# Side-chain changes in a minibinder against a tetratricopeptide repeat protein

The target is a tetratricopeptide repeat-containing protein from Cytophagales. Its binding site is mostly helical, with a few loop residues, and mixes aromatic and aliphatic side chains with polar and charged ones.

Target sequence: MNGTLLSNLLSFYEEDPSDPFNVYALAIEYTKSDPEKAADFFDILLTTHPDYLPTYYHAGSFFASKEEVEKAEEIYRKGVALALLQKNTKAHQELLRAYYNFMDEMDD

Starting minibinder, 76 residues: SNATPAQAASQMVDAMLEAAPFASNKELASEAIDKLYTLVEQISAAEEAGDEELTQKKLKEAKEAYREFMEKALFQ

A model of the two together, with the target as the first chain:
């Protein structure tokens, strides 16, 4: 039995824990099997790598799925603002779409 | 890690193929997947040749293709 994707991603993280991609890849993979760890790694991204734009789409979606509504809204809003700051038009459009879909789902 | 470099790259391909139907940028996703397939073959060949420097170089290239997929194709 050779390693799993998770064990490979853990190895990458151990080699360079300061690289936000290594934290991000673990967060995504943990959403499948260990949501509490996924939340921990998303929180690390949000606090120590706030300028790492990919975090915001997936973290917003993750916390929304956990019904952490206020946290998800804040994450999406920060992601939209960051995408504008970075002049990343495509990310901005994708984050706005995610944010509006999230707000629409909250509209009972 | 128990995985050889070629096995690690192949696991990245498997993960990308699983996520590809959900990619927002299908062209970037396909390009990243095609690149990684080629890299798996190149890593396997380098391992068979005993070329550790080339093996590690190609593994790093595989990680970068996976990064492009995760950061740009799947998100965007």

All structures and binding effects described here are computed, and none has been measured. Each variant is compared with the reference, meaning the best design so far, which at first is the starting minibinder. Every change is made in the binder.

## Ala3→Asp

Q: Is the Ala3→Asp variant predicted to bind less or more avidly than the reference?

A: More avidly. Ala3, in the binder's N-terminal loop, only grazes target Gly3 and Asn8. Aspartate rests against both and hydrogen-bonds to each, reaching the glycine through its backbone. These bonds probably help anchor the loop. Binder Ser1 also gains a backbone hydrogen bond to target Ser11, and binder Ala8 meets target Asn8. This variant becomes the reference.

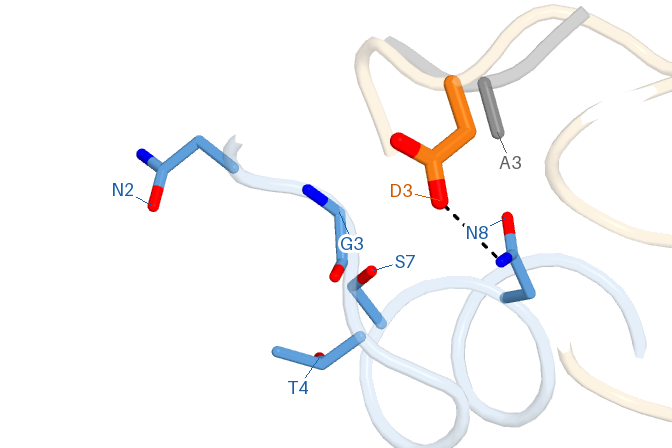
Ala3→Asp near target Gly3, Thr4 and Asn8, with the old side chain gray, the new one orange and target residues blue. Throughout, dashed lines are the polar contacts of just the one model drawn; the text follows the consensus of the predictions, so the two can differ.

## Tyr66→Arg

Q: Where does Tyr66→Arg stand relative to the reference in predicted binding?

A: Far behind. Tyr66, on binder helix 3, lies against target Phe21. With arginine, no reliable binding arrangement emerges, which suggests that a flexible, charged side chain cannot replace the aromatic ring.

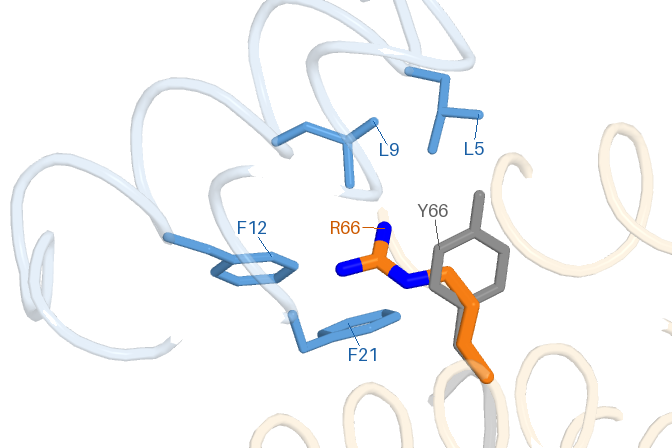
Tyr66→Arg laid onto the earlier design's pose, beside target Leu5, Leu9, Phe12 and Phe21.

## Arg67→Glu

Q: Would Arg67→Glu be expected to mature affinity?

A: No, it erodes predicted affinity. Arg67, on binder helix 3, forms a salt bridge with target Asp19 and leans on target Phe21. Glutamate keeps the ring contact but loses the bridge, and the two acids may repel each other.

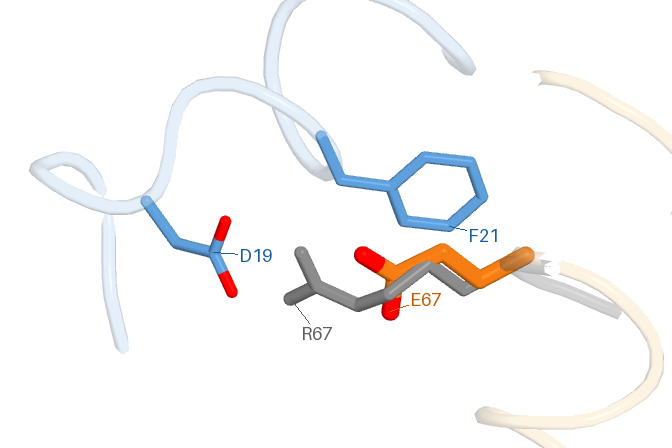
Arg67→Glu with target Asp19 and Phe21.

## Arg67→Ser

Q: Is Arg67→Ser modelled as binding less or more avidly than the reference?

A: Far less avidly, and the binder can no longer be placed with confidence. Serine is probably too short to reach either target Asp19 or Phe21, giving up even the packing that glutamate retains.

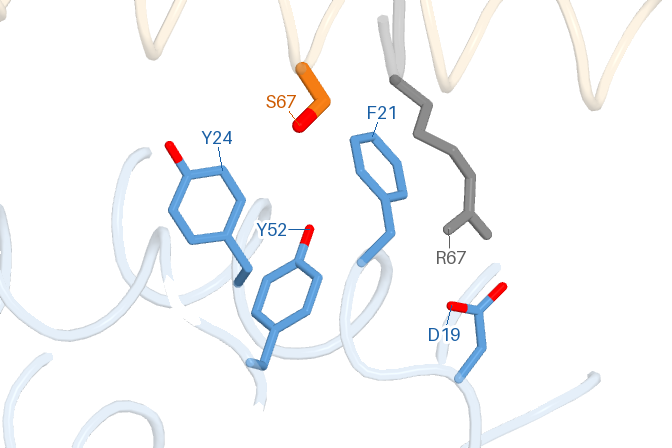
Arg67→Ser with target Asp19, Phe21, Tyr24 and Tyr52.

## Ser1→Met

Q: Where does computed binding place Ser1→Met?

A: Behind the reference. Ser1, at the binder's tip, touches target Ser7 and hydrogen-bonds to target Asn8 and, through its own backbone, to target Ser11. Methionine lacks the hydroxyl and makes no lasting contact. Binder Gln11 also loses its hydrogen bond to the backbone of target Leu5.

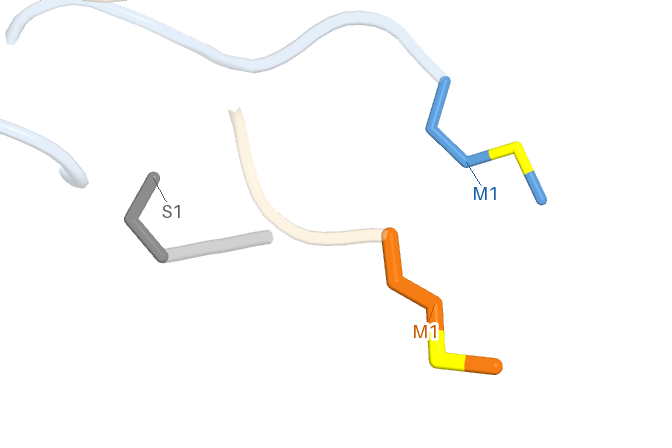
Ser1→Met near the target's own Met1, with the old binder laid onto the new pose.

## Ser1→Asp

Q: Does Ser1→Asp count as affinity-maturing in the predictions?

A: No, predicted affinity falls. Aspartate also fails to hold serine's contacts, and binder Asp3 stops packing against target Gly3 and Asn8. Since nonpolar and acidic replacements both lose ground, a small hydroxyl side chain seems the better fit.

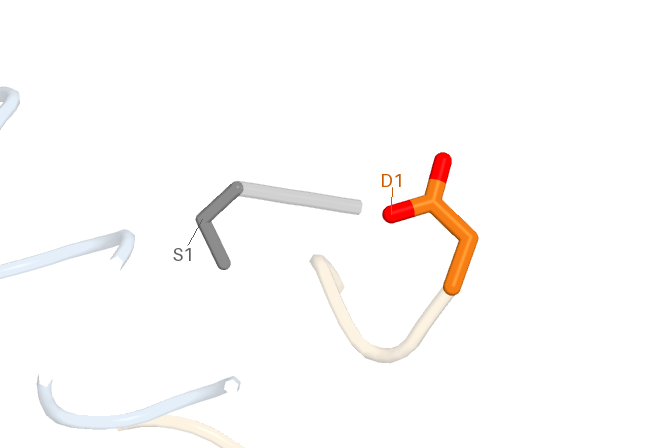
Ser1→Asp, with the old binder laid onto the new pose and no target residue close enough to draw.

## Met70→Ala

Q: Should we expect Met70→Ala to bind less or more avidly than the reference?

A: Far less avidly, by prediction. Met70, on binder helix 3, nestles among target Phe21, Tyr24 and Ile28, and its backbone hydrogen-bonds to that tyrosine. Alanine merely brushes the two rings, probably leaving this hydrophobic patch unfilled. Binder Ser1 and Asp3 lose hydrogen bonds too. New contacts elsewhere, including a salt bridge from binder Lys60 to target Glu15, do not compensate.

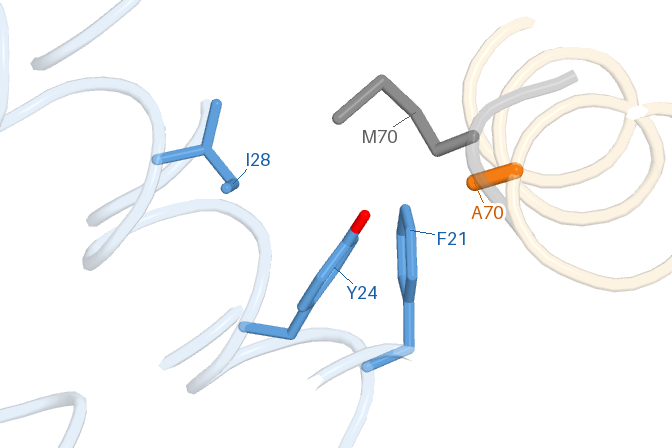
Met70→Ala with target Phe21, Tyr24 and Ile28.

## Lys63→His

Q: How does Lys63→His rank against the reference in modelled binding?

A: Far behind. Lys63, on binder helix 3, lies against target Phe12. Histidine keeps that contact, touches target Phe21 and hydrogen-bonds to target Asn22. However, the binder shifts, and its Ser1 and Asp3 lose hydrogen bonds. The local gains appear to come at the expense of the overall fit.

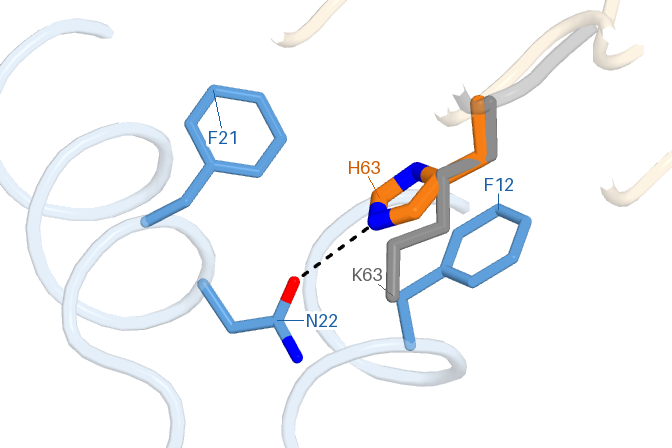
Lys63→His with target Phe12, Phe21 and Asn22.

## Glu71→Ile

Q: Is Glu71→Ile predicted to be an affinity-maturing change?

A: No, it sharply erodes predicted affinity. Glu71, on binder helix 3, contacts target Phe21 and Tyr52 and hydrogen-bonds to the tyrosine. Isoleucine yields no dependable pose. Although the neighbors are aromatic, this position seems to need a hydrogen-bond acceptor.

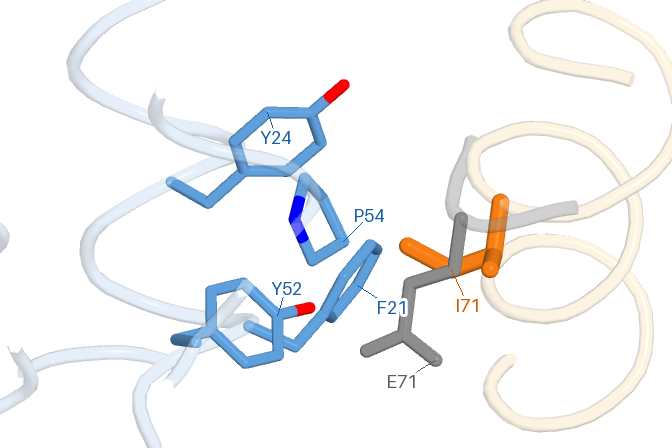
Glu71→Ile with target Phe21, Tyr24, Tyr52 and Pro54.

## Lys63→Leu

Q: Does Lys63→Leu bind less or more avidly than the reference in the predictions?

A: Far less avidly. Where lysine rests on target Phe12, leucine leaves the binder's placement uncertain. Taken with histidine, this suggests that lysine's length, flexibility or charge matters more than nonpolar contact alone.

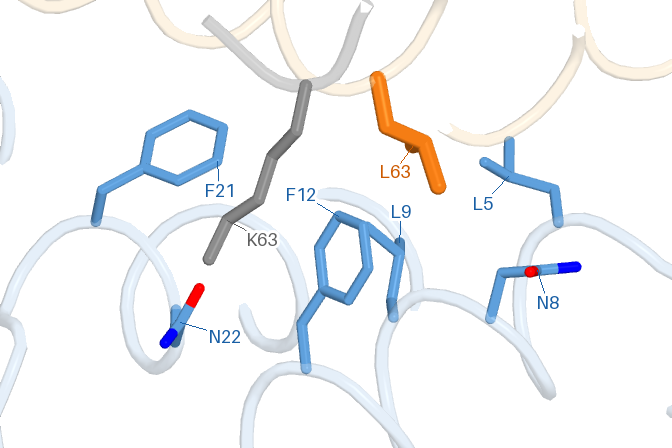
Lys63→Leu with target residues including Leu9, Phe12, Phe21 and Asn22.

## Ala8→Ile

Q: Where does Ala8→Ile stand in predicted binding?

A: Far ahead of the reference. On binder helix 1, both alanine and isoleucine touch target Asn8. Meanwhile, binder Ser1 loses its backbone bond to target Ser11, and binder Asp3 its packing against target Asn8. These contacts do not explain the gain, though the larger side chain may fill the space more snugly. This variant, which keeps Asp3, becomes the reference.

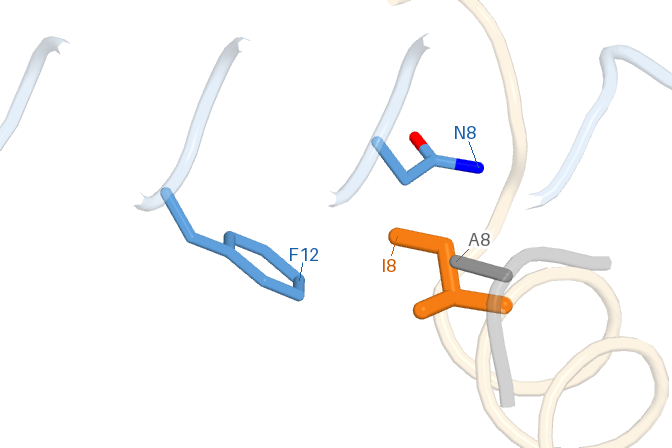
Ala8→Ile with target Asn8 and Phe12.

## Phe75→Pro

Q: Would Phe75→Pro be expected to mature affinity?

A: Yes, predicted affinity improves. Phe75, in the binder's C-terminal loop, contacts target Pro54, Tyr57, Ala91 and Leu95. Proline keeps only the tyrosine contact but adds a backbone hydrogen bond to target His58. Further hydrogen bonds join binder Ser24 to target Glu94 and binder Gln76 to target Asn88. Proline's rigidity may shape the tail to suit these polar contacts. The change is carried into the reference.

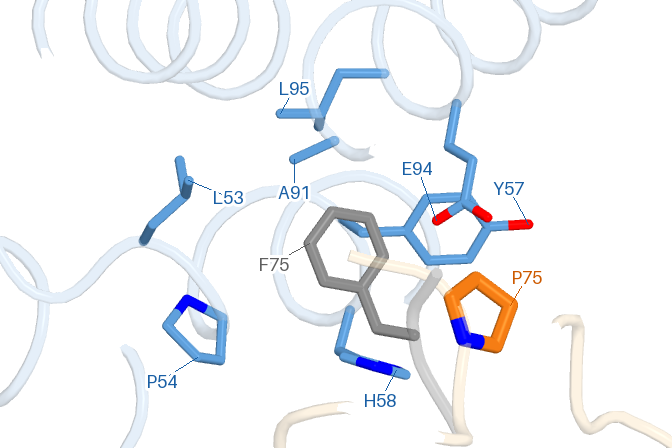
Phe75→Pro with target residues including Pro54, Tyr57, His58, Ala91 and Leu95.

## Met12→Arg

Q: Is Met12→Arg computed to bind less or more avidly than the reference?

A: Far less avidly. Met12, on binder helix 1, sits against target Phe12, and the arginine variant has no convincing bound arrangement. Burying a charge at this nonpolar contact is probably costly.

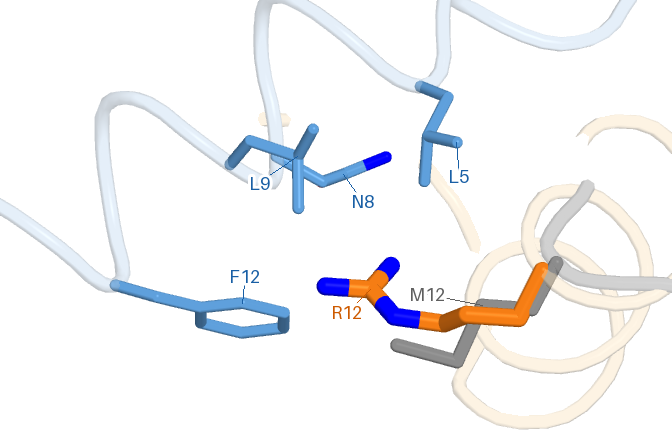
Met12→Arg laid onto the earlier design's pose, beside target Leu5, Asn8, Leu9 and Phe12.

## Ala15→Arg

Q: Where does modelled binding put Ala15→Arg?

A: About level with the reference. Ala15, on binder helix 1, hardly reaches target Leu5 and Lys32. Arginine packs against that leucine and forms a salt bridge with target Glu29, while binder Ser24 gains a hydrogen bond to target Lys90. Binder Gln11 and Gln76, however, lose their bonds to target Leu5 and Asn88, respectively. Gains and losses seem to cancel, and alanine stays.

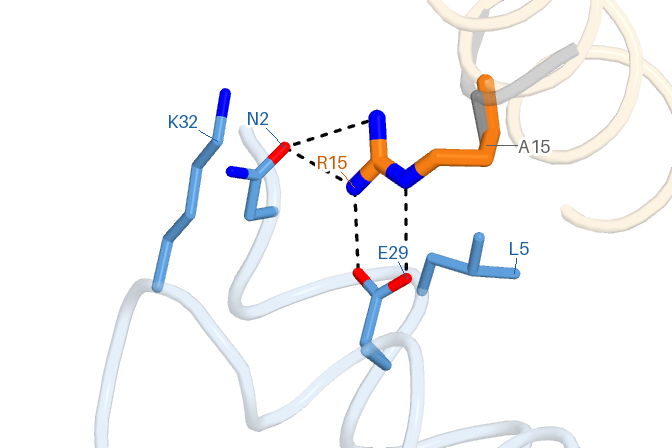
Ala15→Arg with target Asn2, Leu5, Glu29 and Lys32.

## Asp3→Thr

Q: Does Asp3→Thr qualify as affinity-maturing in the predictions?

A: No, it lowers predicted affinity. In the current reference, binder Asp3 hydrogen-bonds to target Asn8. Threonine bonds to the backbone of target Gly3 instead, and binder Ser1 also loses its bond to target Asn8. The reduced contact with that asparagine may explain the decline.

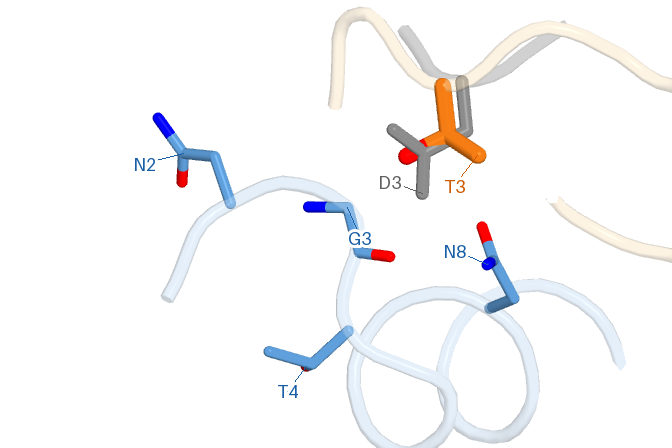
Asp3→Thr with target Asn2, Gly3, Thr4 and Asn8.

## Asp3→Gln

Q: Is Asp3→Gln predicted to bind less or more avidly than the reference?

A: Less avidly. Glutamine preserves the hydrogen bond to target Asn8 and touches target Gly3, but binder Ser1 and Gln76 lose their bonds to target Asn8 and Asn88, respectively. Both threonine and glutamine disturb Ser1, hinting that aspartate helps position the binder's N-terminal loop.

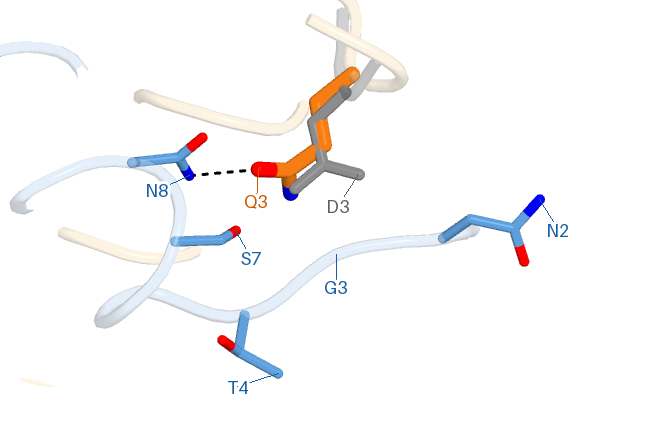
Asp3→Gln with target residues including Gly3, Ser7 and Asn8.

## Glu71→Lys

Q: How does Glu71→Lys compare with the reference in predicted binding?

A: It falls far behind. Binder Glu71 now contacts target Phe21, Tyr52 and Pro54 and still hydrogen-bonds to the tyrosine. With lysine, no trustworthy complex is predicted. Like isoleucine, its side chain cannot accept that bond, a plausible reason for both losses.

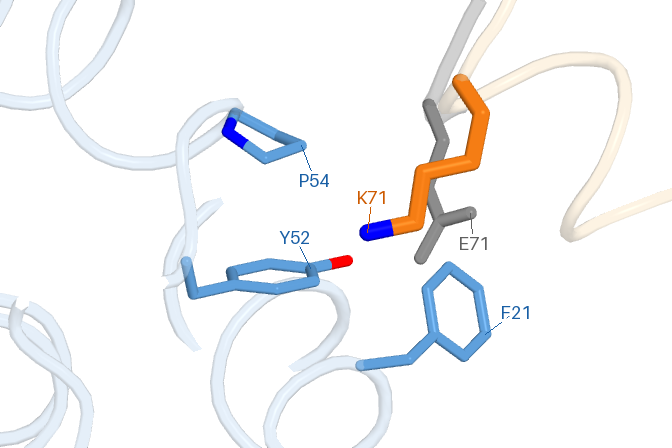
Glu71→Lys laid onto the earlier design's pose, beside target Phe21, Tyr52 and Pro54.

## The resulting design

The best design combines Ala3→Asp, Ala8→Ile and Phe75→Pro. It is predicted to bind far better than the start, through a confidently modelled interface.

Final sequence: SNDTPAQIASQMVDAMLEAAPFASNKELASEAIDKLYTLVEQISAAEEAGDEELTQKKLKEAKEAYREFMEKALPQ

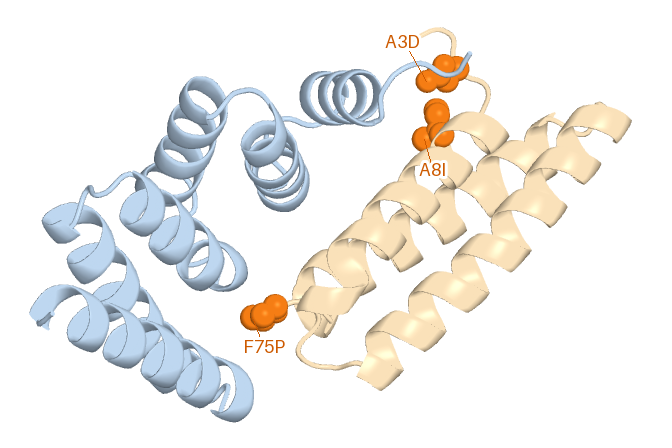
The whole final complex, with the target pale blue, the binder pale orange and side chains that differ from the start as orange spheres.

## What this target wants from a binder

The predictions favor a binder whose helix 3 surrounds target Phe21. That helix does best with aromatic Tyr66, long hydrophobic Met70, Arg67 pairing with target Asp19, and Glu71 hydrogen-bonding to target Tyr52. In the best design, the binder's nonpolar Ile8 and Met12 and its flexible Lys63 cover target Phe12.

At the edges, the predictions favor short polar side chains, binder Ser1 and Asp3, which join binder Gln11 in bonding to target Asn8. At the other end, they favor proline at binder position 75, beside target Tyr57 and His58.

They argue against arginine at binder position 12 or 66, shrinking Met70, replacing Lys63 with histidine or leucine, and removing or reversing the charge at position 67 or 71. An added contact is best judged together with what it disturbs across the rest of the interface.